The target is a DUF1353 domain-containing protein from Pseudomonas, and the binder is a nanobody. Every structure and binding effect described here is computed; nothing has been measured, so whether any of these designs really binds is unknown.

Target sequence: MTFDLPYVGNGPGQFSSIPPLLPYKVGEWVLLDDLIYTDKTGRQHNAPKYFITDLASIPWITQPIFNSVDTRIEGVGHDWLYCFNQLPRAQCDALLREMLLVTGCDSARAELIYAGVRVGGSSRYTACTGGPKREDFAWEYMTPSEVKIYESAYKLAGLHV

Starting nanobody: EVQLVESGGGLVQPGGSLRLSCAASGRISSIGVLGWYRQAPGKGRELVAGIYTSDDIAGYADSVKGRFTISRDNAKNTLYLQMNSLRPEDTAVYYCAFFEISFDDYDDDDIEYWGQGTLVTVSS

In silico complex, binder last:
Amino acid sequence: MTFDLPYVGNGPGQFSSIPPLLPYKVGEWVLLDDLIYTDKTGRQHNAPKYFITDLASIPWITQPIFNSVDTRIEGVGHDWLYCFNQLPRAQCDALLREMLLVTGCDSARAELIYAGVRVGGSSRYTACTGGPKREDFAWEYMTPSEVKIYESAYKLAGLHV
Amino acid sequence: EVQLVESGGGLVQPGGSLRLSCAASGRISSIGVLGWYRQAPGKGRELVAGIYTSDDIAGYADSVKGRFTISRDNAKNTLYLQMNSLRPEDTAVYYCAFFEISFDDYDDDDIEYWGQGTLVTVSS
């Protein structure tokens, strides 16, 4: 059971939904439910079901630190924030650090991971200009009604297809 | 305030070696990353090697791993890139950079210091 409390600001953030991931293609994973993170200011960040992630927003320079900490779900959230491309990159990277602390990463390692994405993340963020693309979702896993919902969300949210 | 000056670029044949130097003036803080970037013609700038200033942990792009070595000499305030087994695809302008990580809150206020670049050409 996920325990959701009202978030009133000035405290740590909270995951209210952490989805299962399914292998999709080599080096890729698909979300089987929404990933939902409410940050320390009360703003909610939702990576949608069927998003395909390869953790490309987490650059190789973090590998020595990353191998000592399992940061997969935080990395999925960060990959979505880059792909969504609505927040400045610095905010996306600060959210990664925040998510790491919330899930129990020690502060020293979280700072090093943060430094790594500040240094190495800009080309991936720039490649996401214009927001999510049709190929960022596993449409073949959707029911017809889900396809309709996602196509409507693209129209209303201005997402690219 | 930090200033970075690269040197050591030049023309070299495939399989050859070069050592790039980056002399820093000013204080390199213990919270940041020193890195070598490169930019080939018509392409974006990419990080090829970086070193964390807190503990000198180094990382390398897959394309240079095993061929390039990043190192620091803190007494001389100098960053190095030893480039061995050079290939034509390593041809680029190489830049030294220091990213001083500012603390927290959602500002997009990076403190970045860049050198002027040094050209490396790998050609027969």

Residues are numbered sequentially along each chain, not by an antibody scheme. The starting design sits on a largely greasy patch of the target with charged residues at its edge. From CDR1, binder Val33 rests against target Ala115 and Val119. From CDR2, Tyr52 covers Ile61, Ile65, Leu112, Ala115 and Gly116, and its side chain hydrogen-bonds to the backbone of Ile61 and Leu112. Framework Leu47 lies against Trp60, Ile61 and Val119. The long CDR3 adds Phe99 on Val119 and Ile101 on Tyr114 and Ala115. Further along that loop, Tyr106 sits among Gln91, Ala94 and Leu95 and hydrogen-bonds to Glu98, while three aspartates form salt bridges: Asp105 with Lys40, and Asp108 and Asp110 with Arg118.

This design is the first template. Each variant is compared with the current template, which changes only when a variant is predicted to do better.

## F103L

This mutation is in CDR3, where binder Phe103 makes no steady contact with the target. The binder with F103L is predicted to outbind the template, and it becomes the new template. Leu103 now lies against target Glu111 and Tyr114, and binder Ile57 gains contact with Ile65. Tyr52 loses its hydrogen bond to the Leu112 backbone. A plausible reason for the gain is that the smaller, flexible leucine settles against the surface where the bulky ring does not.

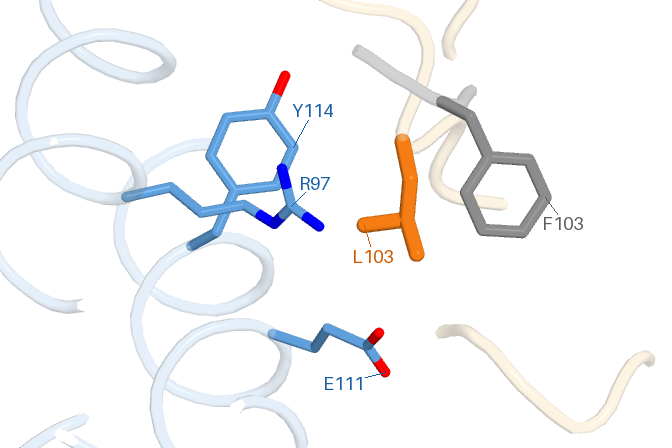
Close-up of F103L, with the old side chain gray, the new one orange and target residues Arg97, Glu111 and Tyr114 blue. Only one of the repeated predictions is pictured each time, with dashes for its possible hydrogen bonds; only those that persist from model to model count as bonds in the text.

## I101V

Ile101, in CDR3, touches target Tyr114, Ala115 and Arg118 in the template. Variant I101V is annotated as affinity-lowering by the prediction, so the template stays. Val101 keeps Tyr114 and Ala115 but loses Arg118, even as binder Leu47 regains Val119. Valine is one carbon shorter than isoleucine, and that lost reach probably accounts for the drop.

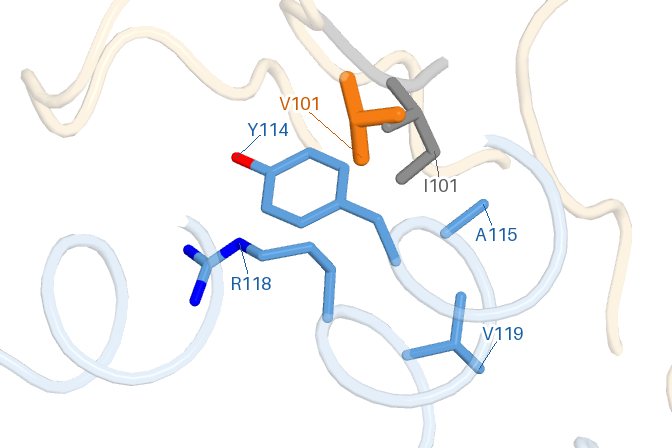
Close-up of I101V beside target residues Tyr114, Ala115, Arg118 and Val119.

## S54Q with I101F

Two mutations come together. Ser54, in CDR2, only grazes target Leu112; Ile101 holds the three contacts just described. The variant behaves as a badly compromised binder in the predictions, and the template is kept. The model does not settle on a reliable placement, so there are no new contacts to read. Phenylalanine may be too large for the space isoleucine fills, but the longer, polar glutamine could equally be at fault.

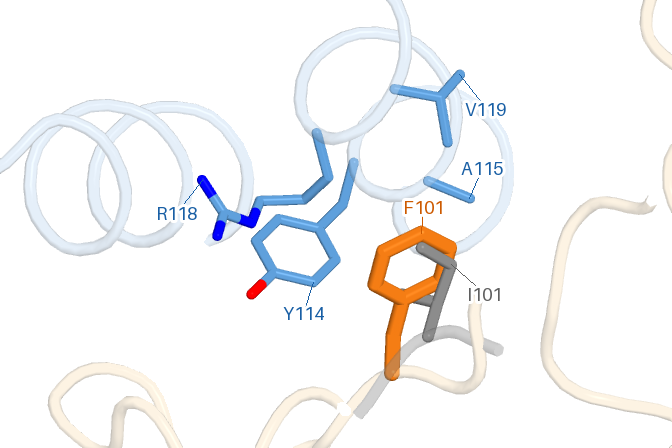
Close-up of I101F, with target residues Tyr114, Ala115, Arg118 and Val119.

## Y52F with Y106N

Y52F removes only the hydroxyl from Tyr52, which hydrogen-bonds to the Ile61 backbone. Y106N replaces a CDR3 tyrosine that lies against target Lys40, Gln91 and Ala94 and hydrogen-bonds to Glu98. Set against the template, predicted binding favors the template, which stays. Phe52 keeps all of its predecessor's packing, whereas Asn106 has no steady contact. Asp108 also loses its salt bridge with Arg118. The small asparagine probably cannot replace the tyrosine's broad ring, though the pair does not separate the two effects.

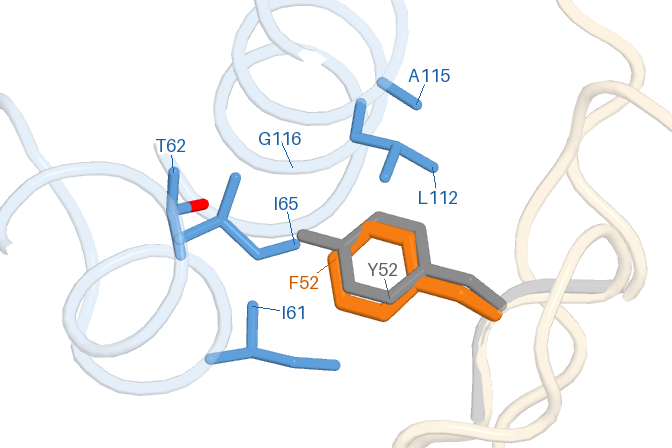
Close-up of Y52F, with target residues Ile61, Thr62, Ile65, Leu112, Ala115 and Gly116.

## Y106G with D110N

Tyr106 is changed again, this time to glycine, together with Asp110, whose salt bridge reaches target Arg118. The predicted binding outlook is strongly negative, and the template does not change. No dependable pose emerges, so the new contacts are unknown. Glycine has no side chain to offer in place of the tyrosine, and asparagine has no charge to pair with arginine; either loss, or both, may matter.

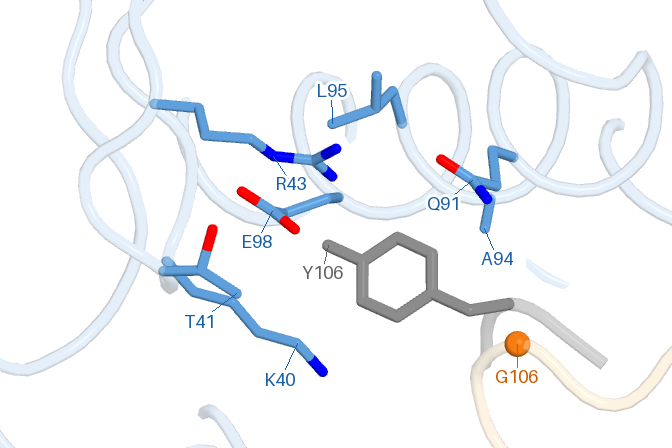
Close-up of Y106G, the variant laid onto the earlier design's pose, with target residues Lys40, Thr41, Arg43, Gln91, Ala94, Leu95 and Glu98.

## Y52H with Y106R and D110Y

Three contact residues change at once: Tyr52 over the greasy patch, Tyr106 beside Glu98, and Asp110 opposite Arg118. The binder with these mutations is predicted to underperform the template by a wide margin, so the template remains. Its placement is too uncertain to show what the new side chains touch. Losing the negative charge opposite Arg118 is one likely cost, but no single mutation can be blamed.

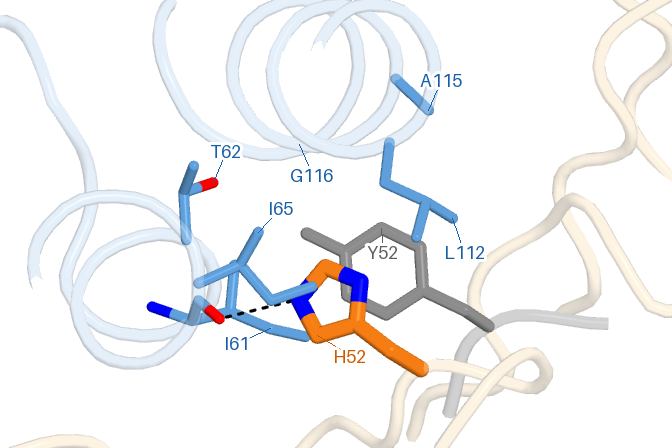
Close-up of Y52H, with target residues Ile61, Thr62, Ile65, Leu112, Ala115 and Gly116.

## F99L

Phe99, in CDR3, rests on target Val119. Variant F99L is annotated as affinity-lowering in the computed ranking, and the template stays in place. The contacts are mixed: Leu99 touches both Arg118 and Val119, and Tyr52 regains its hydrogen bond to the Leu112 backbone, but Leu103 loses Tyr114. That last loss may contribute, though the contacts alone do not clearly explain the result.

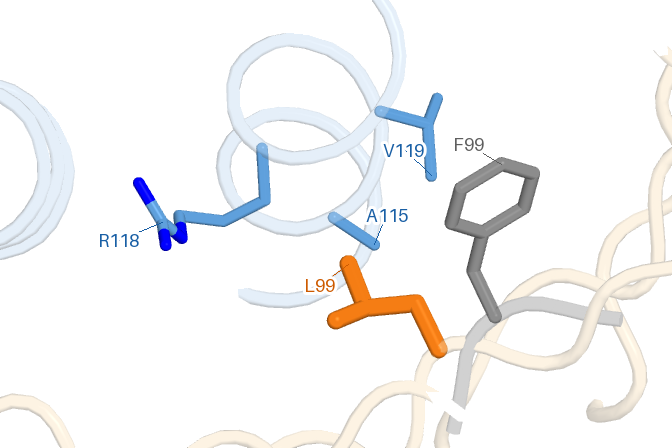
Close-up of F99L, with target residues Ala115, Arg118 and Val119.

## Y52H with F99M and D110G

This variant changes Tyr52 on the greasy patch, Phe99 on Val119 and Asp110 at its salt bridge with Arg118. It behaves as a severely compromised binder in the predictions, and the template is retained. Again the model gives no trustworthy pose. Histidine is smaller and more polar than tyrosine, which may suit the greasy patch poorly, but the other two mutations are equally open to suspicion.

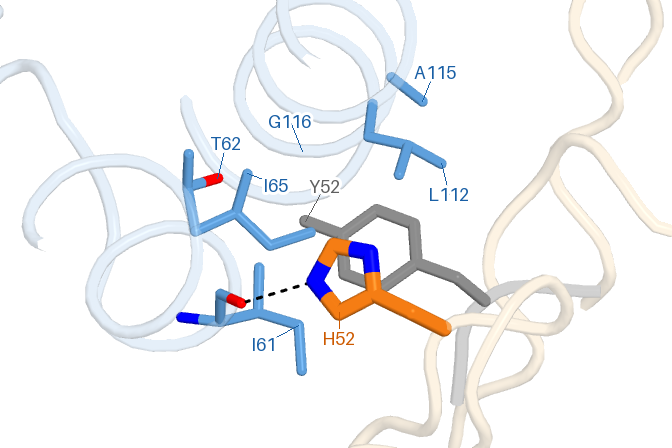
Close-up of Y52H, with target residues Ile61, Thr62, Ile65, Leu112, Ala115 and Gly116.

## Y52H with A58G and G59V

All three mutations fall in CDR2. Beside Tyr52, Ala58 only brushes target Pro64, and Gly59 only brushes Trp60 and Ile61. Against the template, the modelled advantage goes heavily to the template, which stands. The variant's pose is not reliable enough to describe. Valine adds bulk where glycine sits close to the target, so crowding is possible, but the set does not isolate it from Y52H.

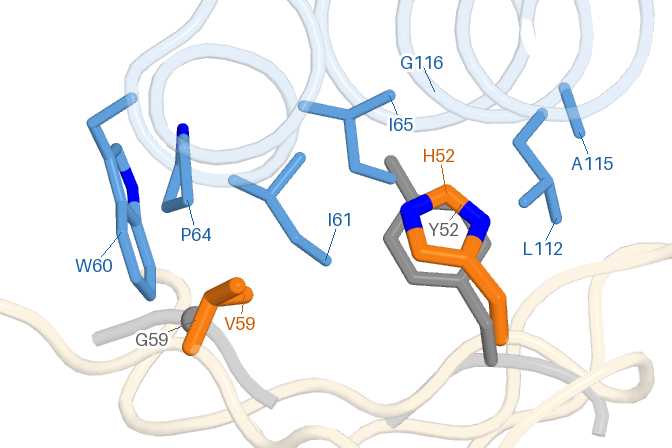
Close-up of Y52H and G59V, with target residues Trp60, Ile61, Pro64, Ile65, Leu112, Ala115 and Gly116.

## S102G with D110F

Both mutations are in CDR3. Ser102 makes only slight contact with target Tyr114, and Asp110 holds its salt bridge with Arg118. The predicted binding outlook is negative, and the template carries on. Phe110 does find packing, against Tyr114, Ala115 and Arg118, but the binder shifts and Leu103 loses both Glu111 and Tyr114. The new aromatic contacts apparently do not repay the lost charge pairing and the displaced leucine.

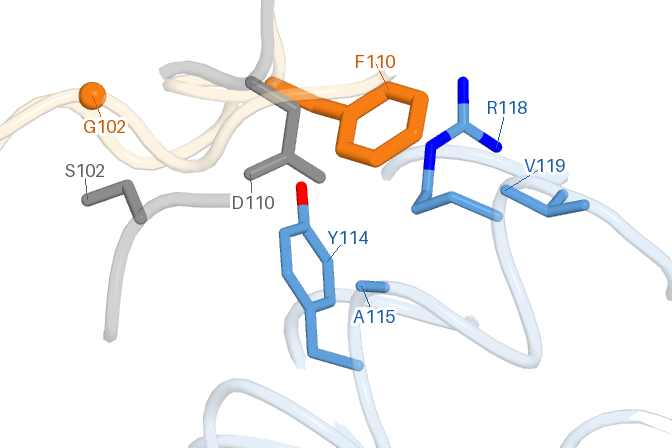
Close-up of D110F and S102G, the old binder laid onto the new pose, with target residues Tyr114, Ala115, Arg118 and Val119.

## L103V

Leu103 lies against target Glu111 and Tyr114. The binder with L103V is predicted to underperform the template, so the leucine stays. Val103 has no steady contact, and the Tyr106 hydrogen bond to Glu98 disappears as well. Leu47 gains Ile61 and Val119, without making up the difference. Valine's shorter side chain probably falls short of the surface leucine reaches.

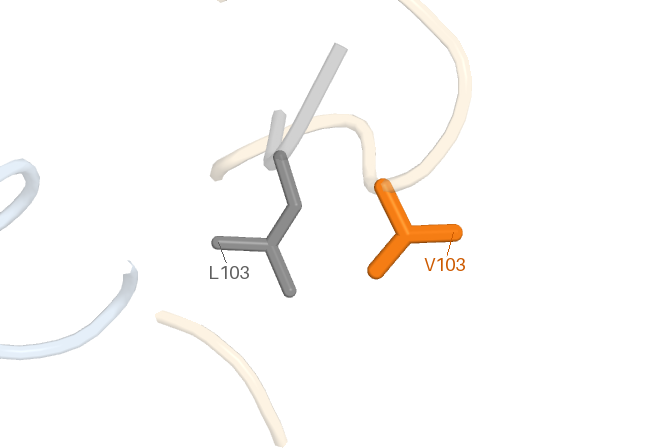
Close-up of L103V, the old binder laid onto the new pose; no target residue is close enough to be drawn.

## L34M with Y52F

Leu34, in CDR1, has no steady target contact, while Tyr52 has its packing and its hydrogen bond to the Ile61 backbone. The variant is annotated as affinity-preserving, again by prediction, and the template is not replaced. Met34 still touches nothing steadily. Phe52 keeps the full packing without the hydrogen bond, and Leu47 gains Ile61. The ring seems to matter more here than the hydroxyl, although a small effect from L34M could be hidden.

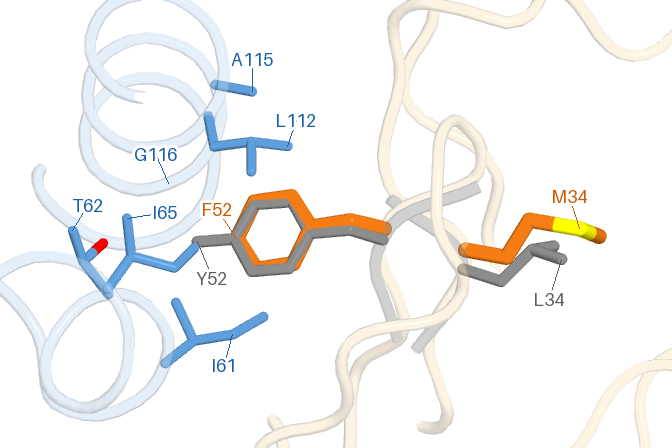
Close-up of Y52F and L34M, with target residues Ile61, Thr62, Ile65, Leu112, Ala115 and Gly116.

## Y52F with D55T and F99L

Tyr52 again loses its hydroxyl, Asp55 in CDR2 only grazes target Leu112, and Phe99 rests on Val119. The variant behaves as an improved binder in the predictions and becomes the template. Phe52 keeps its packing, Thr55 now rests on Leu112, and Leu99 touches Arg118 and Val119. Exchanging a charged aspartate for an uncharged threonine beside leucine is a likely help, but D55T is never tested alone. F99L by itself is predicted to be worse, so the gain may depend on the combination.

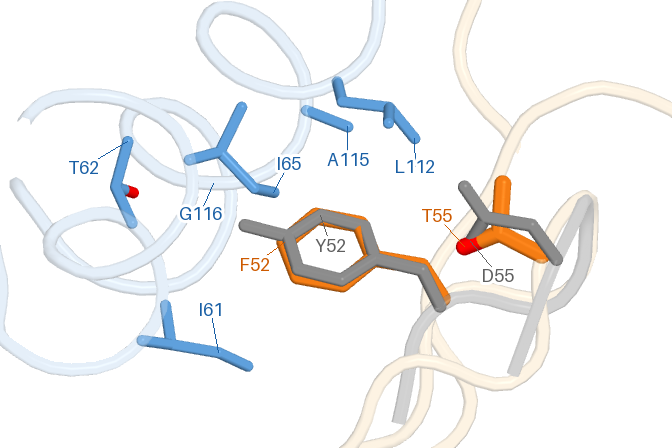
Close-up of Y52F and D55T, with target residues Ile61, Thr62, Ile65, Leu112, Ala115 and Gly116.

## G50L with T55W and S102V

In the new template, Gly50 lightly touches target Ile61, Thr55 rests on Leu112, and Ser102 lightly touches Tyr114. All three are replaced by larger, greasier residues. In the predicted comparison, the template has a large advantage and is kept. No pose is reliable enough to read. Added bulk in a close-fitting interface is a reasonable suspect, without showing which residue is responsible.

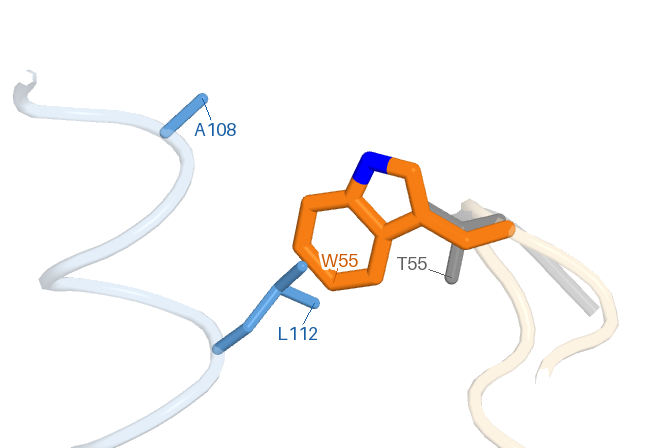
Close-up of T55W, the variant laid onto the earlier design's pose, with target residues Ala108 and Leu112.

## D105S with D109N

Both mutations remove a negative charge from CDR3. Asp105 has a salt bridge with target Lys40; Asp109 has no steady contact. The predicted binding outlook is positive, and this variant becomes the template. Ser105 makes only slight contact with Ala94, and Asn109 still has no steady partner, so the contacts do not explain the gain. One possibility is less repulsion within a loop crowded with aspartates.

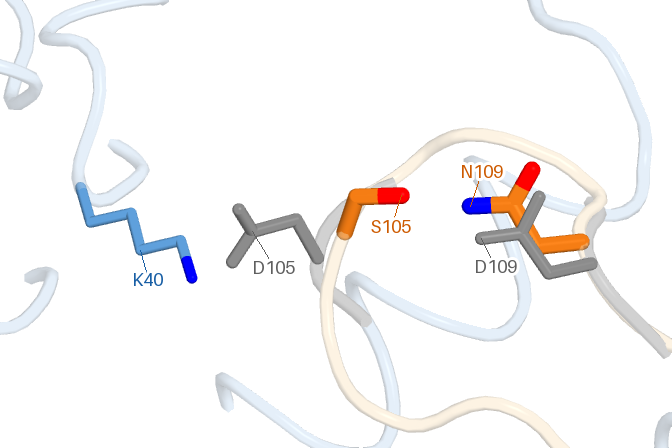
Close-up of D105S and D109N, with target residue Lys40.

## S54V with T55F and G59I

These CDR2 mutations enlarge Ser54, which grazes target Leu112; Thr55, which rests on it; and Gly59, which sits lightly by Trp60 and Ile61. The binder carrying them is predicted to fall far behind the template, which is kept. Its pose is not dependable. Too much bulk along this close-lying stretch is the likeliest reading, though the three effects cannot be separated.

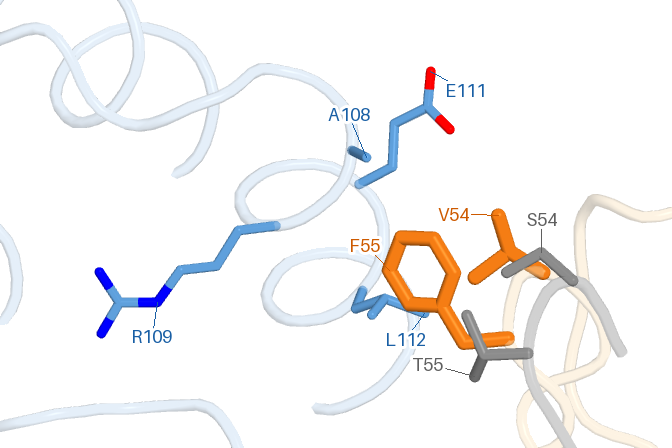
Close-up of T55F and S54V, the variant laid onto the earlier design's pose, with target residues Ala108, Arg109, Glu111 and Leu112.

## What this target wants from a binder

The overall best is the design carrying F103L, Y52F, D55T, F99L, D105S and D109N. It is predicted to be far better than the start, with moderate confidence in its interface.

Final nanobody: EVQLVESGGGLVQPGGSLRLSCAASGRISSIGVLGWYRQAPGKGRELVAGIFTSTDIAGYADSVKGRFTISRDNAKNTLYLQMNSLRPEDTAVYYCAFLEISLDSYDDNDIEYWGQGTLVTVSS

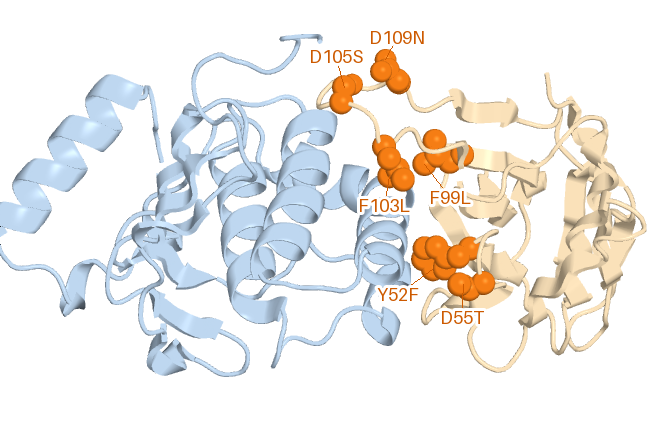
The whole final complex, target pale blue and binder pale orange, with side chains that differ from the start shown as orange spheres.

The predictions favor a greasy center with a few well-placed polar and charged partners. At 52, a flat aromatic ring covers target Ile61, Ile65, Leu112, Ala115 and Gly116; phenylalanine serves without tyrosine's hydroxyl, while histidine appears only in variants that do much worse. At 101 and 103, isoleucine and leucine suit the surface around Tyr114, and valine is predicted to be worse at either. Leucine at 99 belongs to the best design but does worse alone, so it should be judged with its companions.

Tyrosine at 106 is worth keeping for its packing near Gln91 and Ala94 and its hydrogen bond to Glu98. Aspartate at 110 is worth keeping for Arg118. Every variant that replaces either residue is predicted to lose, though always alongside other mutations. Not every aspartate is needed: the paired change at 105 and 109 is favored despite losing the Lys40 salt bridge.

In CDR2, threonine at 55 is compatible with the best design, whereas the sets that put tryptophan or phenylalanine there fare much worse. Larger residues at 50, 54 and 59 likewise appear only in sets with large predicted losses. The cautious course is to keep those positions small, and to test single mutations wherever the blame is still shared.